# Sequence changes in a minibinder against a DUF3939 protein

The target was a DUF3939 domain-containing protein from Planococcaceae.

Target sequence: MNEQQKDIEEFIKVIKEDLMEIYKVSDKQAISVLNDFKLRELIDKHGELVAHYPSQELAKMAYEKKRPVLKLNPNNKLEQEAAEEYIGLLISEIKARYQLSDEETVNLMIDSRFVELFQEDPYFYFHYQPEVVAEQIYNSKR

Starting binder sequence: SRAVDFYADLLRFLSLVQDGLYSDDEIVLAIARFMKKEYEDLTDEGLMTDTQKKRIDRLMVKLEGVIAESEEKIKNQ

Co-folded model of the target and the binder:
């Protein structure tokens, strides 16, 4: 088990212990709650975002069968402005680099599934410069 | 790059603070100060483009506010 996997296992263990303490359930019951919540899959897919939540909050979400908010919060103006800025930069890059019209660019972003994927996990894309994402979008149609 | 990753991490941290998802002011202050040090390192190493720096600097204004507010809250405990 590498060092990253050891850190993940320790994080899951802390969440489990918090769940047991908050809700007074057994070790076996806590494991079942976390498995039903699919915590490992959530960490594997969205680990950077999930890891910023306090372990007690993740325990409460798992017990109440709620998922952490992975989409942008519509009431968080900082996130909304950042998403609008990123999309604007991306559109400008596609148009300039590949000499496409507004309509052609929007259609390409839809057809490449960028719009759908960005709504699912915008922070993944914030880790990439728009010109990198523009190239991936354009190459998806070749 | 380090600058793009820093932007995303700073935005996430500030968003979580704004949404009330951190409850410990000393932890918030420690993270905020660590992120300010990383900003200074990026600046000293010249690792931000002009466009990246403009985007990050808008967030740094908010980070300084988080630092000041957290210091005040801890002072009044």
């Amino acid at each position: 088990m590498n060092e990253q996997q050891k850190d993940i296992e320790e994080f899951i263990k802390v969440i489990k212990e918090d769940l047991m303490e908050i809700y007074k359930v057994s070790d076996k019951q806590a494991i079942s709650v976390l498995n039903d919540f699919k915590l490992r899959e959530l960490i594997d897919k969205h680990g950077e975002l999930v890891a910023h939540y306090p372990s007690q909050e993740l325990a409460k979400m798992a017990y109440e069968k709620k998922r952490p908010v992975l989409k942008l919060n519509p009431n968080n103006k900082l996130e909304q402005e950042a998403a609008e800025e990123y999309i604007g930069l991306l559109i400008s890059e596609i148009k300039a680099r590949y000499q496409l019209s507004d309509e052609e660019t929007v259609n390409l972003m839809i057809d490449s599934r960028f719009v759908e994927l960005f709504q699912e996990d915008p922070y993944f894309y914030f880790h990439y410069q728009p010109e990198v994402v523009a190239e991936q979008i354009y190459n998806s149609k070749r | 790059s380090r600058a793009v990753d820093f932007y995303a991490d700073l935005l996430r941290f500030l968003s979580l603070v704004q949404d009330g998802l951190y409850s410990d002011d000393e932890i918030v202050l420690a993270i905020a100060r660590f992120m300010k040090k990383e900003y200074e390192d990026l600046t000293d190493e010249g690792l931000m483009t002009d466009t990246q720096k403009k985007r990050i600097d808008r967030l740094m204004v908010k980070l300084e506010g988080v630092i000041a507010e957290s210091e005040e809250k801890i002072k009044n405990q």

All structures and binding effects described here were computed, and experiments might show otherwise.

## Round 1: R12A/Q52N

Binder Arg12, in helix 1, lay against target Tyr123, and binder Gln52, in helix 3, grazed target Gln129. Predicted affinity increased, and the variant became the current lead. Ala12 kept the Tyr123 contact, and Asn52 hydrogen-bonded to Gln129. Binder Tyr7 also gained packing against target Phe126, while binder Arg55 lost it against target Leu89. A methyl group apparently sufficed beside the tyrosine, and the shorter amide may have been better placed, but their contributions were not separated.

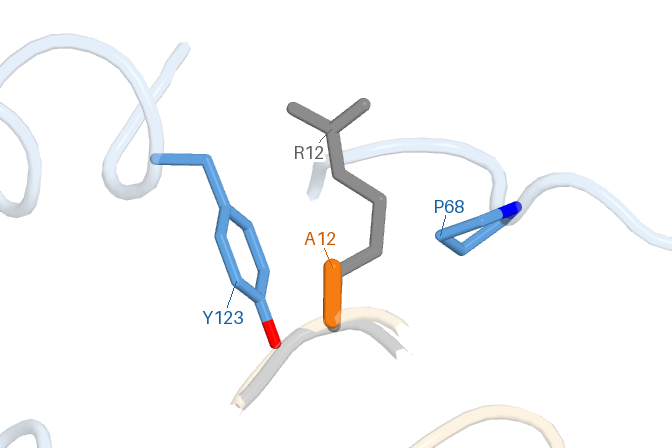
R12A near target Pro68 and Tyr123, with the old binder overlaid on the new pose (old side chain gray, new orange, target residues blue). Throughout, dashed lines are the polar contacts of just the one model drawn; the text follows the consensus of the predictions, so the two can differ.

## Round 2: A12L/L14R

In binder helix 1, Ala12 touched target Tyr123 and Leu14 touched target Leu78. The changes were predicted to destabilize the complex greatly and were discarded. No reliable binding pose emerged. Placing a charge against nonpolar Leu78 may have been costly, as may fitting a branched side chain beside Tyr123.

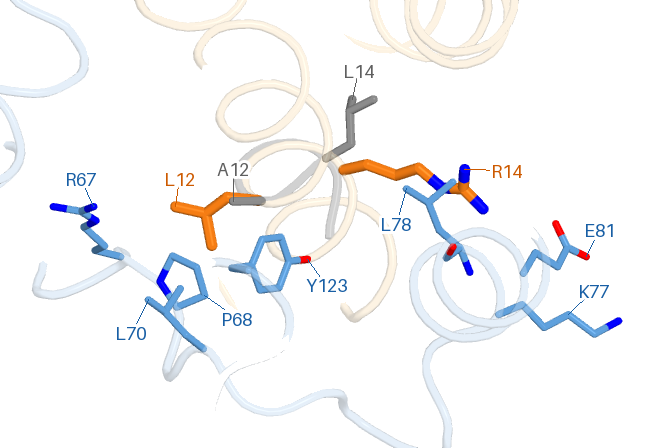
A12L/L14R overlaid on the earlier pose, with target residues including Leu70, Leu78 and Tyr123.

## Round 3: L11V/R58N/K62L

Binder Leu11 sat among target Leu78, Ala82, Tyr123 and Phe126. In binder helix 3, Arg58 formed a salt bridge with target Glu85, and Lys62 rested on target Leu78. By the model, this variant was far less likely to bind, so the current lead stood. Its placement was uncertain. Valine may have been too short for the hydrophobic patch, although the helix 3 changes could also have contributed.

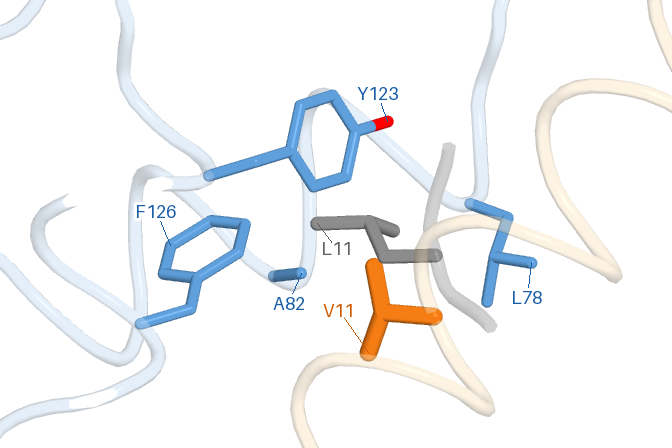
L11V with target Leu78, Ala82, Tyr123 and Phe126.

## Round 4: Q18L/Y22Q

Binder Gln18, in helix 1, contacted target Asn76, whereas Tyr22, in the following binder loop, had no consistent partner. Predicted affinity decreased, and neither change was kept. The model gave no dependable pose. Leucine cannot hydrogen-bond through its side chain and may have been a poorer neighbor for the Asn76 amide.

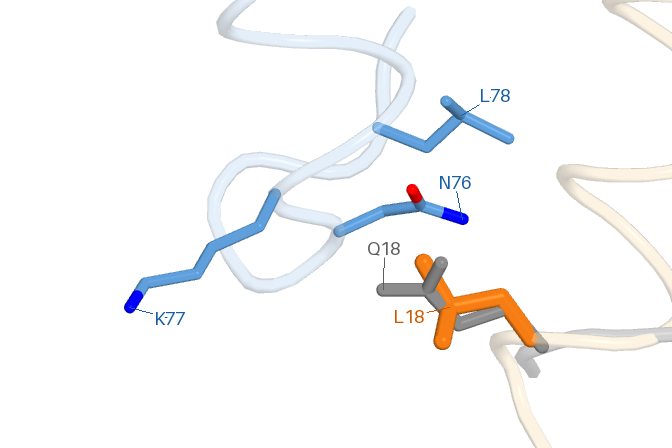
Q18L overlaid on the earlier pose, near target Asn76, Lys77 and Leu78.

## Round 5: R2G/S23R/R58N

Binder Arg2, near the N terminus, made no lasting contact. Binder loop residue Ser23 hydrogen-bonded to target Glu64, and binder Arg58 paired with target Glu85. Together the changes were predicted to stabilize the complex, and all were carried forward.

None of the new residues engaged the target consistently. Binder Phe34 gained contact with target Phe37, while binder Leu16 and Arg55 lost packing against target Arg67 and Glu85, respectively. These contacts did not explain the gain, but the salt bridge was evidently dispensable here, making R58N a less likely cause of the round 3 result.

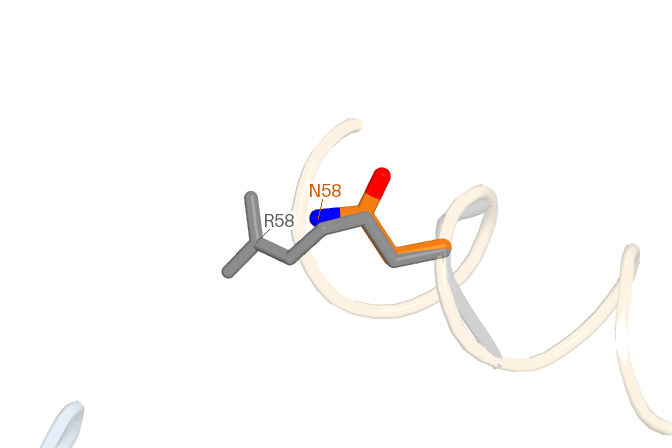
R58N, with the old binder overlaid on the new pose and no target residue near enough to draw.

## Round 6: D19G/F34L

Binder Asp19, in helix 1, hydrogen-bonded to target Asn73 and Asn76, despite lying near the like charge of target Glu79. Binder Phe34, in helix 2, nestled among target Phe37, Leu42, Leu49, Val50, Tyr53, Leu58 and Met61. Predicted affinity fell sharply, leaving the current lead in place. The variant could not be positioned reliably. Glycine removed the hydrogen-bonding side chain, and leucine offered less bulk to the hydrophobic cluster; either could account for the loss.

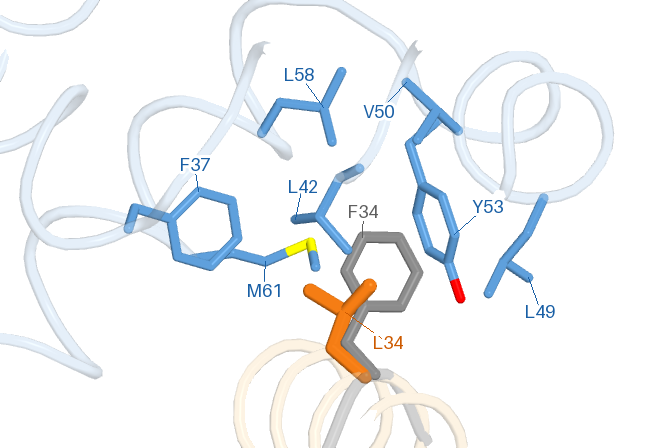
F34L overlaid on the earlier pose, among target residues including Phe37, Leu49, Tyr53 and Met61.

## Round 7: L11I/L14F

Binder Leu11 and Leu14 both touched target Leu78, and Leu11 also reached target Ala82, Tyr123 and Phe126. A large destabilization of the complex was predicted, and the pair was dropped. No trustworthy contacts could be assigned. Since both replacements were hydrophobic, shape probably mattered: isoleucine branches nearer the backbone than leucine, and phenylalanine is larger and flatter.

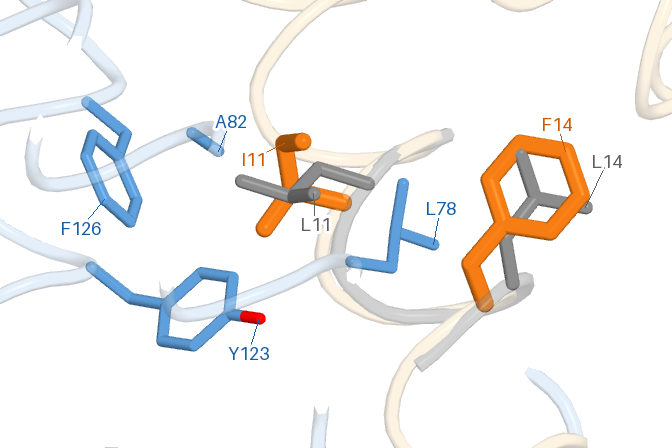
L11I/L14F overlaid on the earlier pose, with target Leu78, Ala82, Tyr123 and Phe126.

## Round 8: L14V/L21Q/L59F

Binder Leu14 leaned on target Leu78, which binder Leu59 only brushed from helix 3. Binder loop residue Leu21 shared a backbone hydrogen bond with target Arg67. The model rated the variant much less likely to bind than the current lead, and it was set aside. Its pose was unresolved. Glutamine could in principle retain a backbone bond, so altered packing around Leu78 or the loss of a nonpolar loop side chain seemed likelier causes.

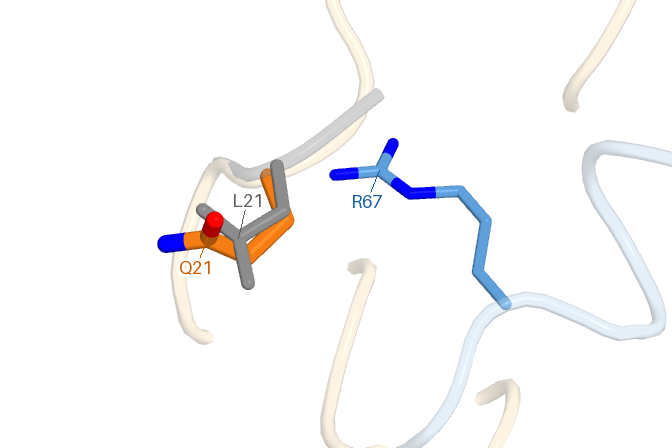
L21Q overlaid on the earlier pose, beside target Arg67.

## Round 9: A12G/I31W/T51H

Binder Ala12 contacted target Tyr123, and binder Ile31, in helix 2, lay against target Met61, Glu64 and Lys65. Thr51, in binder helix 3, had no regular partner. The changes greatly decreased predicted affinity and were not retained. With no credible pose, the cause remained open. Glycine may have loosened helix 1 while removing a contact, or tryptophan may have crowded the target surface.

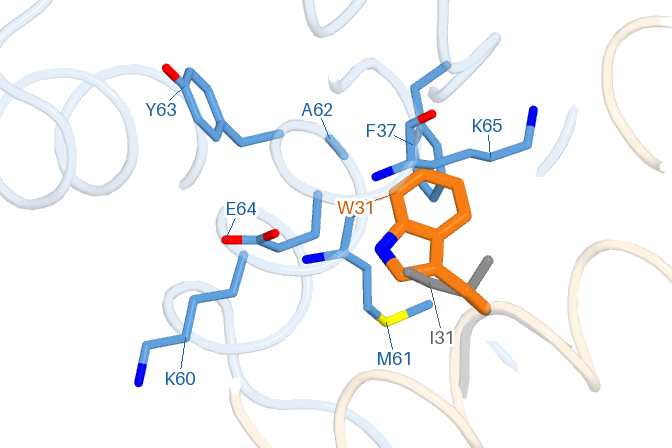
I31W overlaid on the earlier pose, with target residues including Met61, Glu64 and Lys65.

## Round 10: A12F/E38N

Binder Ala12 rested on target Tyr123, while Glu38, in binder helix 2, made glancing contact with target Lys38 and Lys65. Binding became far less likely, by the model, and the current lead was unchanged. No pose was well defined. A rigid ring may not have fitted where alanine and flexible arginine had, though removing a negative charge near the lysines could also have mattered.

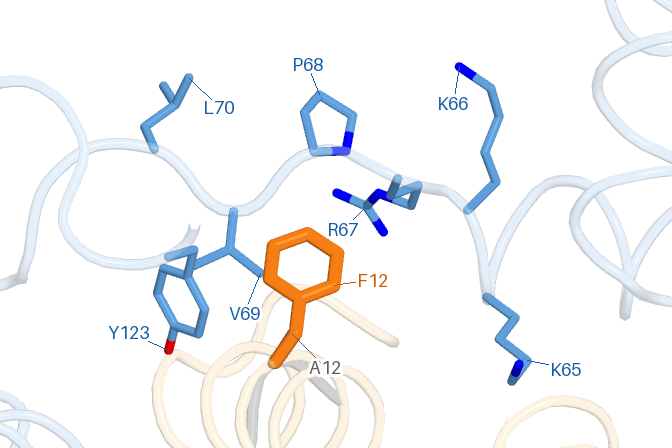
A12F overlaid on the earlier pose, near target Lys65 through Leu70 and Tyr123.

## Round 11: Y7W/L16A/I27D

In binder helix 1, Tyr7 skimmed target Ala82, Glu85 and Phe126, and binder Leu16 touched target Val69. Binder Ile27, in helix 2, lay against target Lys60, Met61 and Glu64. This combination was predicted to stabilize the complex and became the current lead.

The pose shifted, with Trp7 packing against target Tyr86 and Phe126, and neither Ala16 nor Asp27 holding a contact. Binder Arg55 regained packing against target Glu85. Binder Leu11 left target Leu78, and binder Ser15 and Tyr22 lost hydrogen bonds to target Tyr123 and the Glu64 backbone, respectively. The larger aromatic surface plausibly offset these losses, although Y7W was not tested alone.

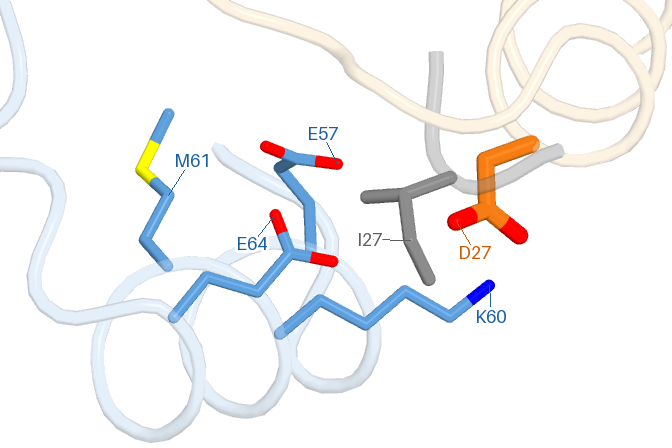
I27D with target Glu57, Lys60, Met61 and Glu64.

## Round 12: S15V/K62A

Binder Ser15, in helix 1, shared a backbone hydrogen bond with target Asn76 and touched target Glu79. Binder Lys62 lay on target Leu78. An increase in predicted affinity followed, and both changes were kept.

In a shifted pose, Val15 packed against Asn76 and Glu79, while Ala62 scarcely reached Leu78. Binder Trp7 gained contact with target Ala82 and binder Gln18 with target Leu78, whereas binder Arg55 lost its packing against target Glu85. Valine may have filled the space better than serine, or trimming the lysine may have let helix 1 settle differently.

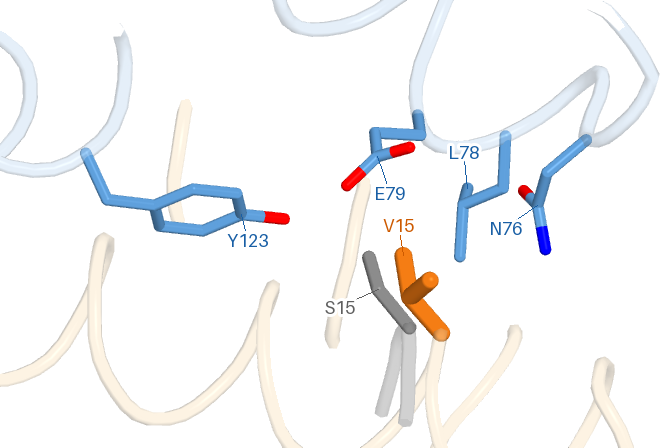
S15V with target Asn76, Leu78, Glu79 and Tyr123.

## Round 13: V4Y/D19Y

At opposite ends of helix 1, binder Val4 contacted target His127, Tyr128 and Gln129, and binder Asp19 hydrogen-bonded to target Asn73 and Asn76. The substitutions were predicted to destabilize the complex severely and were rejected. The model found no reliable arrangement. Tyrosine may have been too large at position 4, or unable to reproduce the carboxylate's hydrogen bonds at position 19.

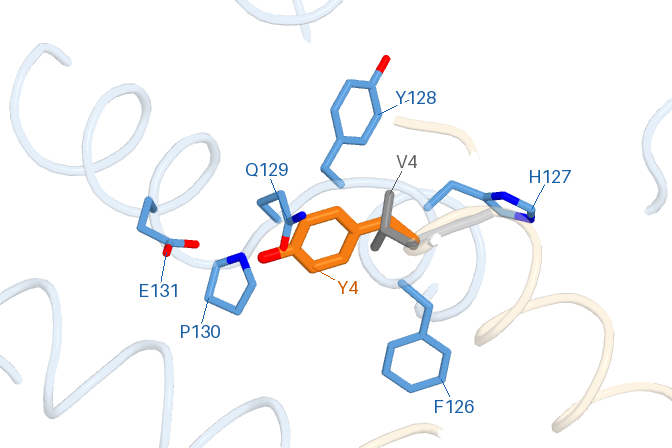
V4Y overlaid on the earlier pose, beside target Phe126 through Glu131.

## Round 14: A12M/V15I

Binder Ala12 touched target Tyr123, and binder Val15, a helical turn away, touched target Asn76 and Glu79. Predicted affinity dropped far below that of the current lead, which was retained. The new contacts could not be determined. Both changes added volume to the same helix face, which may have prevented it from seating closely.

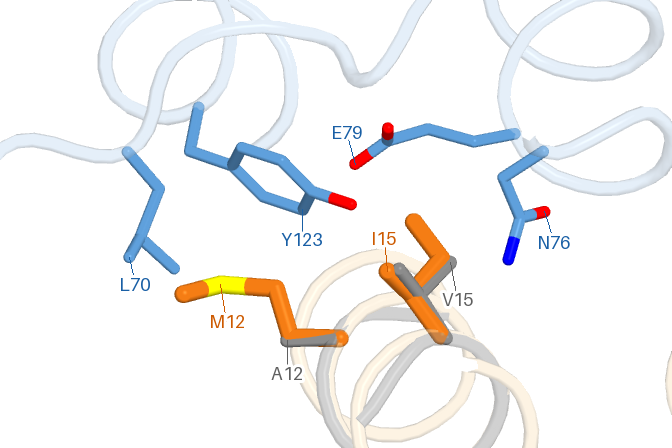
A12M/V15I overlaid on the earlier pose, with target Leu70, Asn76, Glu79 and Tyr123.

## Round 15: L11V/R55A

Binder Leu11 was lodged against target Ala82, Tyr123 and Phe126, and binder Arg55, in helix 3, lay along target Leu89. The variant was much less likely to bind, according to the model, and was not carried forward. It lacked a dependable pose. As in rounds 3 and 7, a β-branched residue at position 11 may have fitted the aromatic patch poorly, but loss of the Leu89 contact could not be excluded as a cause.

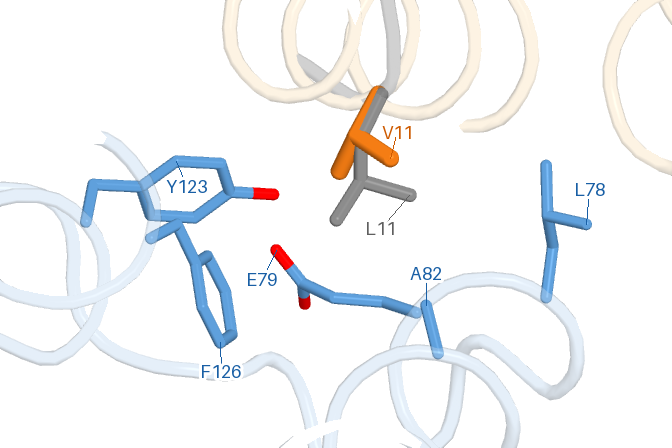
L11V overlaid on the earlier pose, with target residues including Ala82, Tyr123 and Phe126.

## Round 16: D9S/D19L/R55F

Binder Asp9, in helix 1, lightly touched target His127. Binder Asp19 bonded to target Asn73 and Asn76, and binder Arg55 contacted target Leu89. The current lead stayed, as predicted affinity decreased steeply. No binding mode could be assigned with confidence. Losing the Asp19 hydrogen bonds offered an explanation shared with rounds 6 and 13, although each involved other changes.

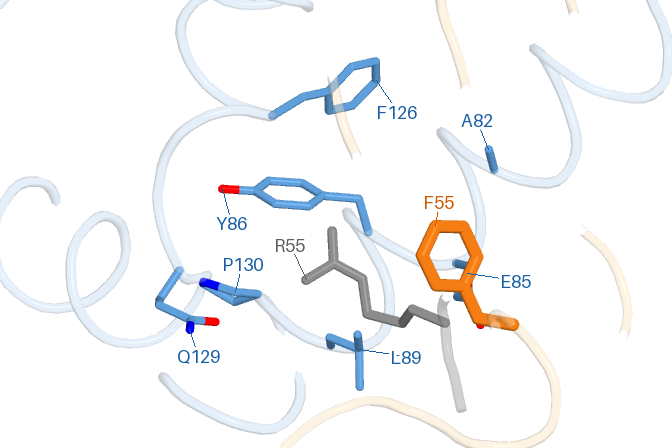
R55F overlaid on the earlier pose, with target residues including Glu85, Tyr86 and Leu89.

## Round 17: I31K/N58K

Binder Ile31 no longer had a consistent partner, and binder Asn58 only grazed target Glu85. By the model, the variant was more likely to bind, and it became the current lead. The pose shifted, Lys58 formed a salt bridge with Glu85, and Lys31 just reached target Glu48. Charge complementarity with this acidic surface probably helped, though neither lysine was tested alone and round 5 had improved despite losing a bridge to Glu85.

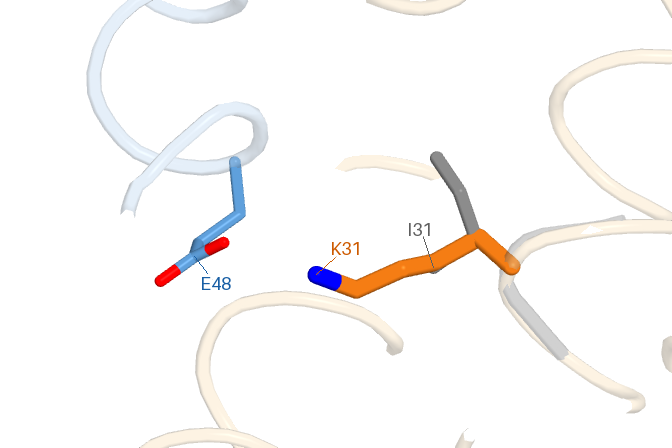
I31K near target Glu48, with the old binder overlaid on the new pose.

## Final design and what the predictions favored

The round 17 variant was the best overall, with a confidently modelled interface and far higher predicted affinity than the start. It carried R2G/Y7W/R12A/S15V/L16A/S23R/I27D/I31K/Q52N/R58K/K62A.

Final binder sequence: SGAVDFWADLLAFLVAVQDGLYRDDEDVLAKARFMKKEYEDLTDEGLMTDTNKKRIDKLMVALEGVIAESEEKIKNQ

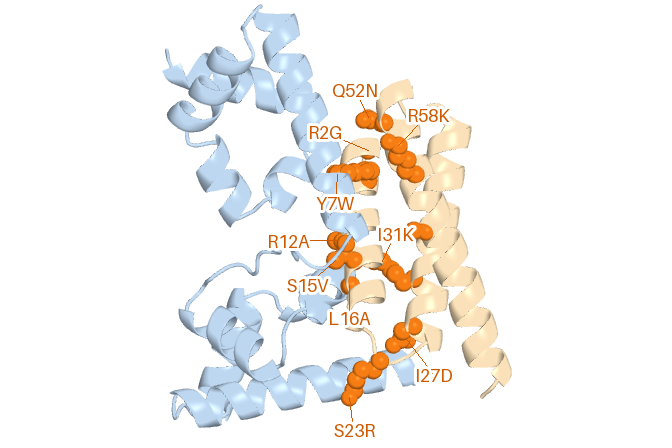
The final complex, with the target pale blue, the binder pale orange and side chains differing from the start as orange spheres.

The predictions favored an interface carried by binder helix 1, although every round combined changes, so preferences at single positions remained inferences. Its center was hydrophobic: a large aromatic, Trp7, against target Ala82, Tyr86 and Phe126; binder Leu11 against target Ala82, Tyr123 and Phe126; and binder Leu14 against target Leu78. Compact nonpolar residues surrounded it, with binder Val4 and Ala8 along target Phe126 through Gln129, binder Ala12 on target Tyr123, and binder Val15 on target Asn76 and Glu79. The helix end suited polar side chains, with binder Gln18 and Asp19 hydrogen-bonding to target Asn76, and Asp19 also to target Asn73.

In support, binder Arg55, Lys58 and Leu59 met target Leu89, Glu85 and Leu78, respectively. Binder Leu21 lay against target Ala51 and His52, and binder Tyr22 bonded to the backbone of target Glu48. The early hydrophobic contacts of binder positions 27 and 31 proved dispensable.

The predictions disfavored variants with β-branching at binder position 11, any tested replacement of Leu14 or Asp19, or glycine, leucine, phenylalanine or methionine at position 12. On thinner evidence, they also argued against enlarging binder Val4 or Val15 and against replacing binder Gln18 or Arg55 with nonpolar residues.